The target is a bacterial type I restriction modification DNA specificity domain-containing protein.

Target sequence: MKKIDITEWKEFEIKELFTINPTKYHRLTNKDLMQDDGENPVIVNSSFNNGIGGYTNYELTEKGNVITFSDTTTSDSIFYQPNDFVGYSHVQVVKPISNIEKWNRYSLLFFTAIFKKKASLMNYDYVNKFTRADALKLKVKLPIDINGELNWEYMESFIKRLETRERERVQAILQAI

Starting minibinder sequence: VPFADLSPAEQVERQAEEDENFRELVRRVRKNLLQIRAAKHLRKPEAALERLAAGGGLSPELQREAEEELELYRS

Co-folded model of the target and the binder:
């Protein structure tokens, strides 16, 4: 995989590209919300399991193809959500402002990794929390094409190469379970 | 400042920084992909990876790969 020279990338503020809002959620306790037989994933303030803290049969509240994070933990709670899900208190959803069709699984996964890296450098924790306002003000560098526009093909191909490699590894492991 | 206009010492520093940025980006993408795929197939992905990393019956290569994926998952 080619090494990165980010001097050929352009800096963007998050607020130029995305909105950030609280997720819609069911105002229930975890005991009442989480169900062993639930089919709908609940995205919580977790750094693990792609943010899924449990499942419910209560109705889905958010469309997939978005990014989520918790404003009560570290940058490790930033995840791309491929599927529809149930939101949760203090979980924020990040949605594209424009170029909706080009912000797909691949470009959003690329962006998620960049976003996680930038947020990690700001040393957020329980005391210095990662708020929506802080996230919107972050600046990230993203690849551009010869016309100075976002390089969607670069971002997509980067992810597709890594996805193929990771799928092969995980498939072998999952077959052993 | 463009890379070509940096001093040789500054160019070495810049290249080392860019190499680290690349490795970190790859690692973060790999972690994200692992999280998504594990969540798709497993209700308790960390516990499953822990059992595989600790268990016998895998080839040495697959055992090492399971340990690496568990470390990536936790990172």
């Amino acid at each position: 995989m080619k090494k990165i020279d980010i001097t050929e990338w352009k800096e963007f503020e998050i607020k130029e590209l995305f909105t950030i809002n609280p997720t819609k959620y069911h105002r229930l306790t975890n005991k009442d919300l989480m169900q062993d037989d639930g089919e709908n994933p609940v995205i919580v303030n977790s750094s693990f399991n792609n943010g899924i803290g449990g499942y419910t049969n209560y109705e889905l509240t958010e469309k997939g193809n978005v990014i989520t994070f918790s404003d009560t933990t570290t940058s490790d709670s930033i995840f791309y959500q491929p599927n529809d899900f149930v939101g949760y208190s203090h979980v924020q959803v990040v949605k594209p402002i424009s170029n909706i069709e080009k912000w797909n699984r691949y470009s959003l996964l690329f962006f998620t990794a960049i976003f996680k890296k930038k947020a990690s450098l700001m040393n957020y924790d329980y005391v210095n929390k990662f708020t929506r306002a802080d996230a919107l003000k972050l600046k990230v560098k993203l690849p551009i094409d010869i016309n100075g526009e976002l390089n969607w093909e670069y971002m997509e191909s980067f992810i597709k190469r890594l996805e193929t490699r990771e799928r092969e590894r995980v498939q072998a492991i999952l077959q052993a379970i | 400042v463009p890379f070509a206009d940096l001093s040789p010492a500054e160019q070495v520093e810049r290249q080392a920084e860019e190499d680290e940025n690349f490795r970190e980006l790859v690692r973060r993408v790999r972690k994200n992909l692992l999280q998504i795929r594990a969540a798709k197939h497993l209700r308790k992905p960390e516990a499953a990876l822990e059992r595989l990393a600790a268990g016998g019956g895998l080839s040495p290569e697959l055992q090492r790969e399971a340990e690496e994926e568990l470390e990536l998952y936790r990172s």

All structures here are predictions, and every verdict on binding is computed from them rather than measured.

The first variant carries R37→F in the binder's first helix, where arginine lies against the target's V170 and R167, another positive charge. This variant is predicted to bind far better. The phenylalanine keeps both neighbours and also reaches target E163 and E166. It probably helps by removing repulsion while covering more of the target helix, outweighing a few contacts lost elsewhere. F37 enters the working design.

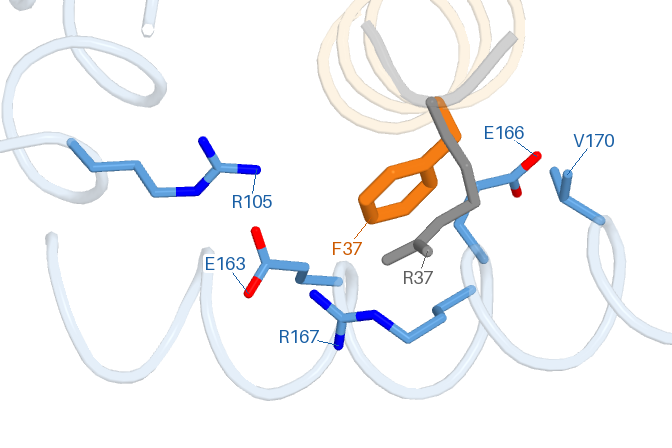
R37→F near target R105, E163, E166, R167 and V170, with the old side chain gray, the new one orange and target residues blue. Throughout, dashed lines are the polar contacts of just the one model drawn; the text counts only contacts that most of the models share.

In the binder's third helix, L62→T replaces a leucine that rests on target A172 and I173. Predicted binding is about the same. Threonine only grazes target A176, but binder L49 now meets I173, which may make up for the loss. The working design keeps L62.

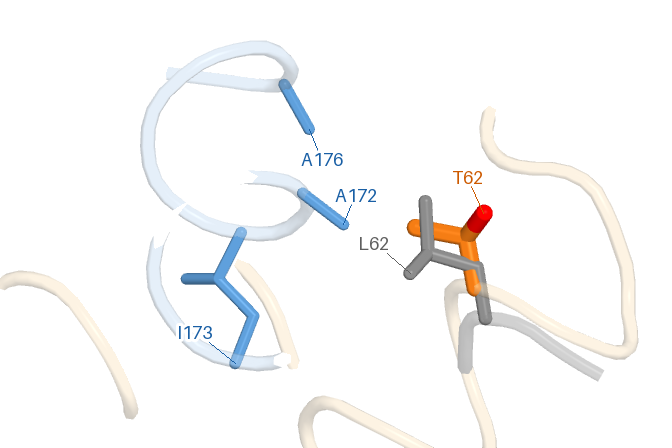
L62→T beside target A172, I173 and A176.

E46→W changes a glutamate in the binder's second helix that just brushes target F48. The variant is predicted to bind worse. Tryptophan finds no lasting partner, and binder L52 loses its contact with target A176. The large ring seems to add bulk without gaining a surface to cover, and E46 stays.

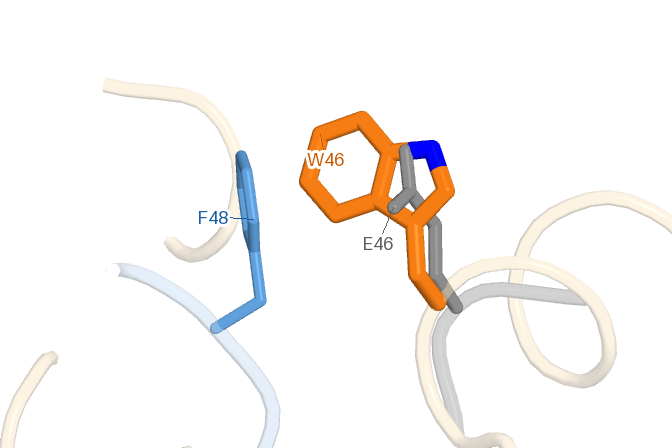
E46→W with target F48.

Binder E69, in the third helix, forms a salt bridge with target R169, touches I173 and sits near the like charge of E166. The mutation E69→A leaves predicted binding essentially unchanged. Alanine hardly reaches R169 or I173, but binder E68 takes up a bridge to R169. That substitute pairing, with less repulsion from E166, may balance the loss. E69 is retained.

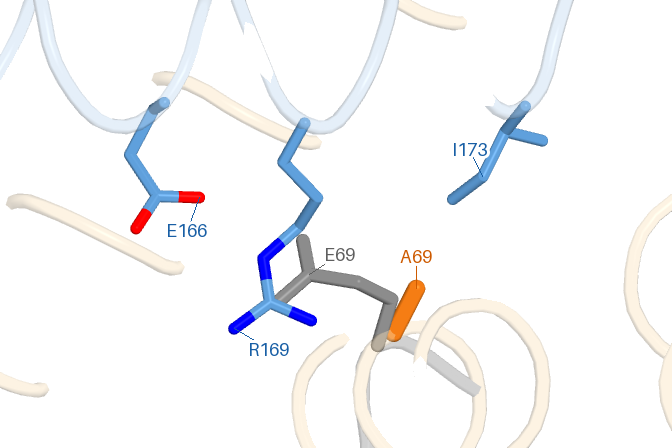
E69→A near target E166, R169 and I173.

A66→F puts an aromatic ring in the binder's third helix, where alanine makes faint contact with target I173. The result is predicted to bind far worse. Phenylalanine holds no steady contact, and the binder shifts, parting its V26 from target L162 and breaking the hydrogen bond from its Q35 to the backbone of target N50. There is probably no room for the ring in the original arrangement, and the mutation is dropped.

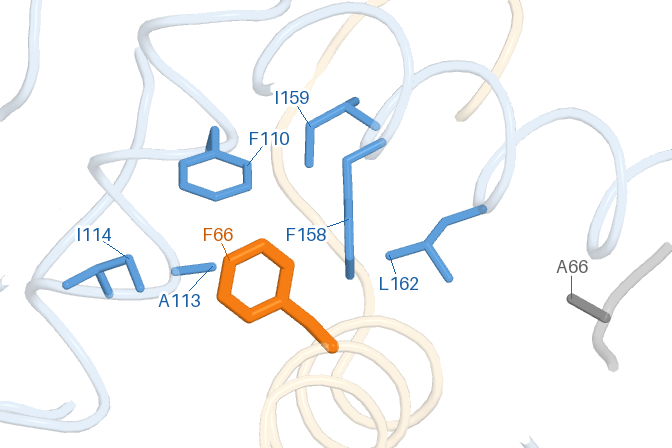
A66→F, with the old binder laid onto the new pose and target F110, A113, I114, F158, I159 and L162 drawn.

Near the end of the binder's first helix, A39→Y enlarges a residue that sits against target N49. Predicted binding is worse. Tyrosine hydrogen-bonds to N49 and reaches target I52, but binder Q35 loses its bond to the N50 backbone and binder P45 leaves N49. The new contacts apparently cost more than they return, so A39 remains.

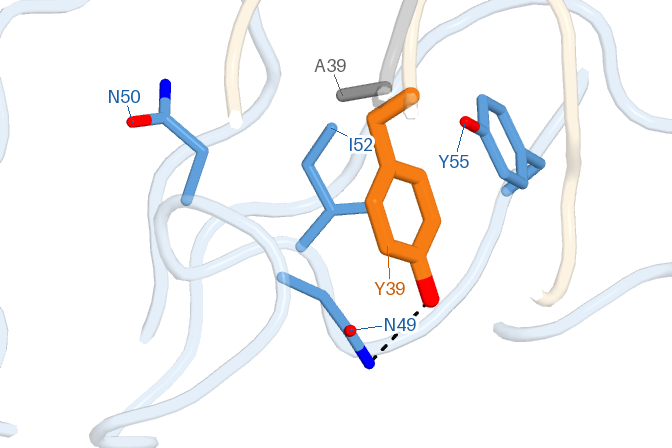
A39→Y among target N49, N50, I52 and Y55.

A66→S adds a hydroxyl to the binder alanine that lightly touches target I173. This variant is predicted to bind worse and is set aside. Serine touches I173 just as lightly, so the contacts do not explain the result. Taken with the phenylalanine variant, it suggests a need for a small, nonpolar residue that favors a helix.

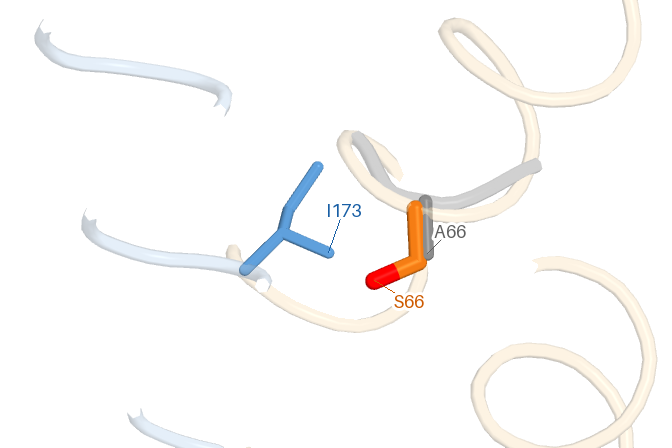
A66→S next to target I173.

With A39→L, a branched aliphatic side chain replaces the binder alanine beside target N49. The prediction shows no real change in binding. Leucine contacts target N49 and N50, while binder P45 loses N49 and binder Q35 loses target F79. Unlike tyrosine, it spares the hydrogen bond from Q35 to N50, which may be why it is tolerated. The working design keeps alanine.

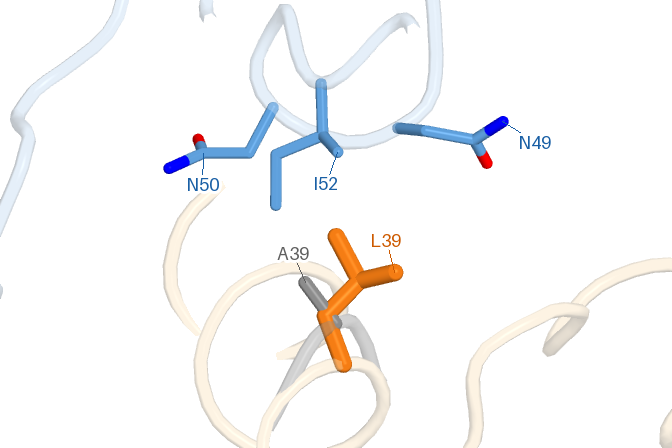
A39→L with target N49, N50 and I52.

E18→D shortens a glutamate in the binder's first helix that, in the working design, only skims target T7. The variant is predicted to bind about equally well. Aspartate skims target I6 instead. With the same charge and similarly marginal contact, it probably offers the target nothing new and is not adopted.

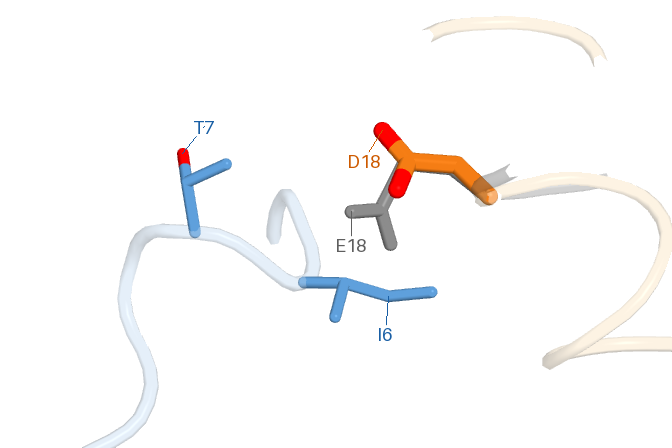
E18→D near target I6 and T7.

In the binder's third helix, E65→I replaces a glutamate lying along target R169. This variant is predicted to bind better. Isoleucine contacts both R169 and I173, and binder E68 forms a salt bridge with R169, although binder R64 comes near that positive charge and binder L52 loses target A176. The likely gain is a division of labour, with I65 covering nonpolar surface while its neighbour pairs with the charge. I65 joins F37 in the working design.

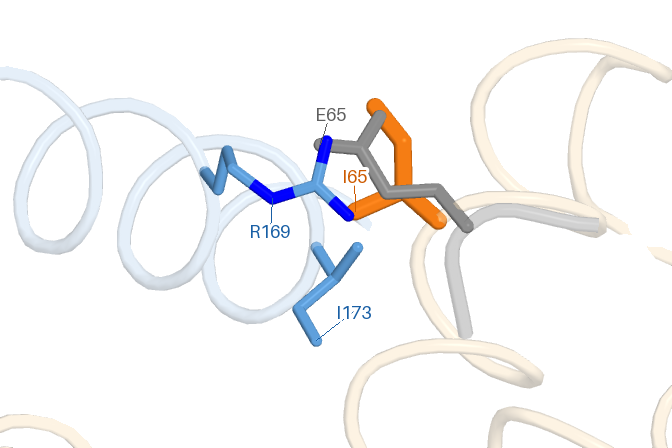
E65→I beside target R169 and I173.

R30→W alters a binder arginine in the first helix that forms a salt bridge with target E166 and lies near positively charged R169. Binding is predicted to be far worse. Tryptophan settles against target R169, V170 and I173, but the binder moves, and its L33 loses target L162, E163 and E166. Either the missing bridge or the added bulk could drive the shift. R30 stays.

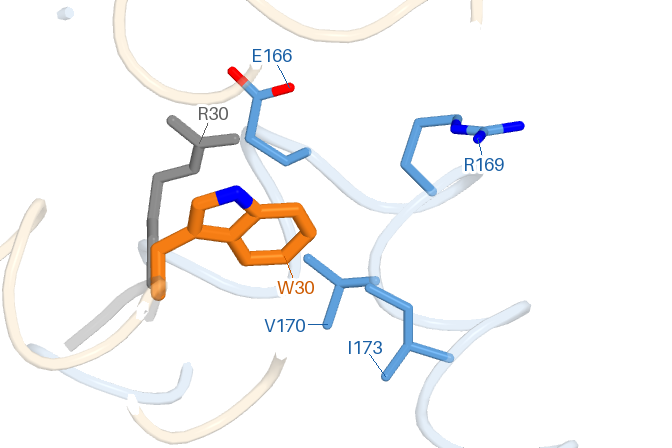
R30→W with target E166, R169, V170 and I173.

R30→M swaps the same arginine, the partner of target E166, for a flexible, uncharged chain. It too is predicted to bind far worse and is discarded. Methionine meets target L162 and E163 in a shifted pose, where binder L25 loses target F110 and F158 and binder E24 leaves target K117. Since two quite different neutral residues both displace the binder, the salt bridge probably helps hold it in register.

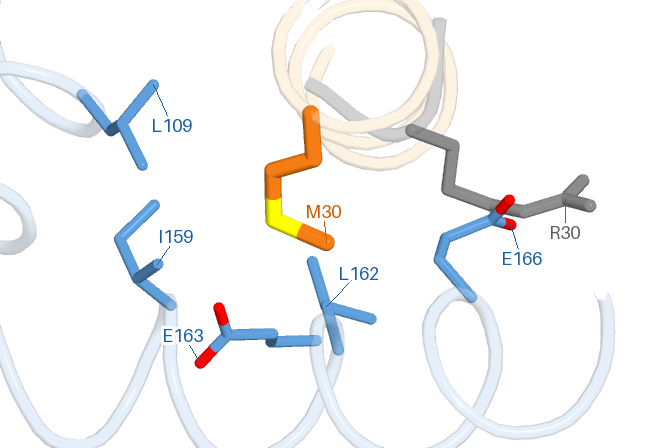
R30→M, with the old binder laid onto the new pose and target L109, I159, L162, E163 and E166 drawn.

E18→I puts a nonpolar residue in place of the binder glutamate, which now has only glancing contact with target I6. Better binding is predicted. Isoleucine rests against target D5, binder R14 gains a salt bridge to D5, and binder N21 meets I6. Aspartate made no difference here, so removing a negative charge near D5, adding nonpolar contact, or both may account for the gain. The working design takes on I18.

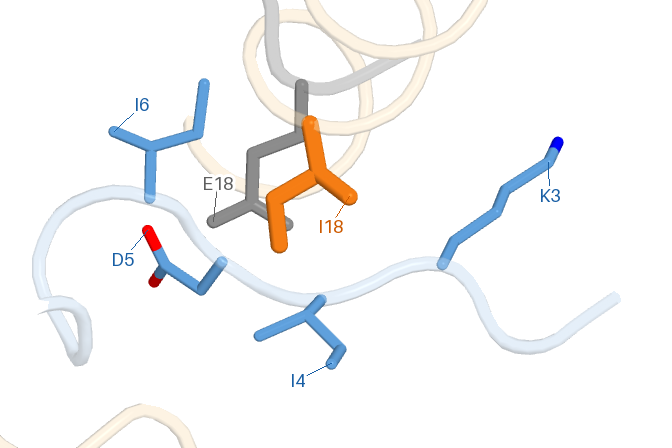
E18→I near target K3, I4, D5 and I6.

A38→L extends an alanine in the binder's first helix that has no consistent contact with the target. Predicted binding holds level. Leucine just reaches target V170, and elsewhere binder I36, L49 and L52 pick up target P82, I173 and A176, respectively. These additions seem too peripheral to matter, and A38 is kept.

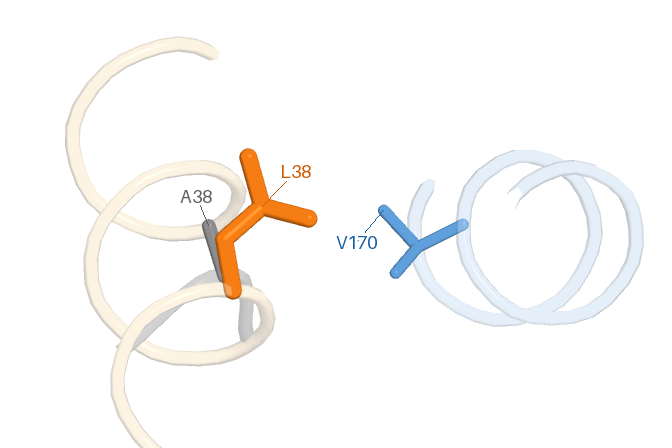
A38→L with target V170.

E68→D shortens the glutamate in the binder's third helix that pairs with target R169. The variant is predicted to bind neither better nor worse. Aspartate preserves the salt bridge, though the one between binder E24 and target K117 lapses. The flexible arginine can presumably accommodate either length of acid. E68 remains in place.

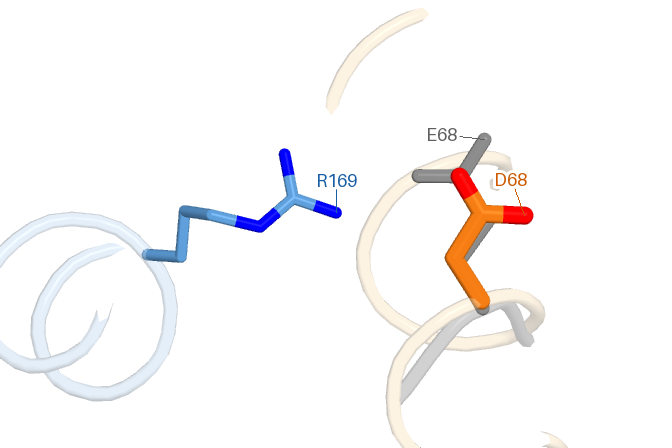
E68→D beside target R169.

In the loop after the binder's first helix, R43→M replaces an arginine that hydrogen-bonds to the backbone of target G38 and leans on Y55. This variant is predicted to bind far worse. Methionine loses both contacts and only brushes target N49. Its side chain cannot donate a hydrogen bond, so the loop probably loses an anchor. The mutation is not carried forward.

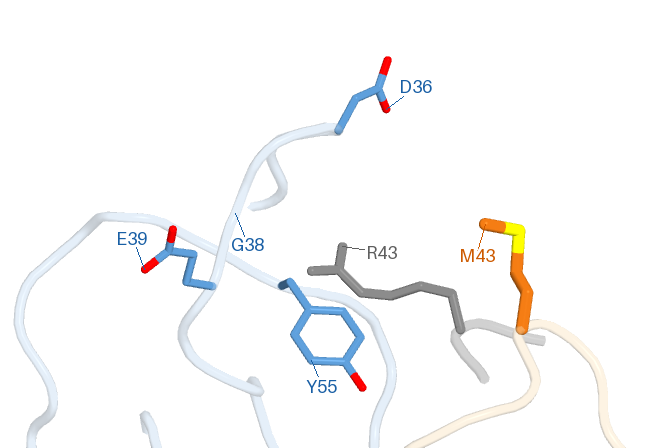
R43→M near target D36, G38, E39 and Y55.

The best design overall combines R37→F, E65→I and E18→I, and is predicted to bind far better than the start, with a confidently modelled interface.

Final sequence: VPFADLSPAEQVERQAEIDENFRELVRRVRKNLLQIFAAKHLRKPEAALERLAAGGGLSPELQRIAEEELELYRS

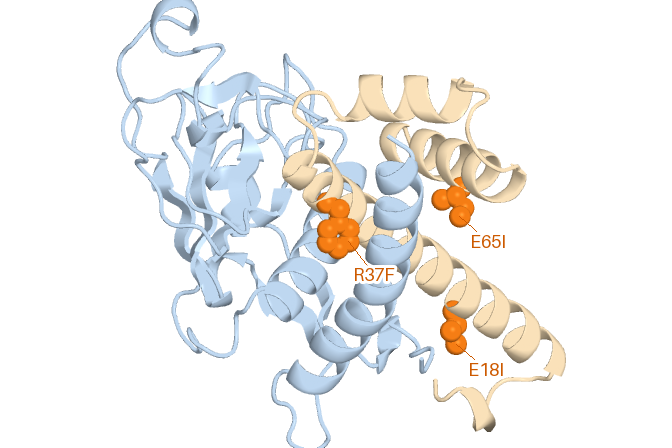
The final complex, with the target pale blue, the binder pale orange and side chains that differ from the start as orange spheres.

The predictions favor a binder that lays nonpolar side chains along the target's helical surface from F158 to L174. Binder F22, L25, V26, V29 and L33 form the core of that face, though no variant tests them. Around it, the models prefer phenylalanine at binder position 37 to a positive charge beside target R167, isoleucine at 65 against target R169 and I173, and isoleucine at 18 to an acid near target D5.

Two binder arginines appear worth preserving: R30 for its salt bridge with target E166, and R43 for its hold on target G38 and Y55. The acids facing target R169 are more forgiving, since either E68 can be shortened or E69 removed with little predicted effect. Binder positions 38 and 62 also tolerate the changes tried.

The predictions favor keeping alanine at binder position 66, and they disfavor the large aromatics tried at 30, 39, 46 and 66. Added nonpolar surface is expected to help where it fits the existing pose, and to hurt where it costs an anchoring salt bridge or hydrogen bond.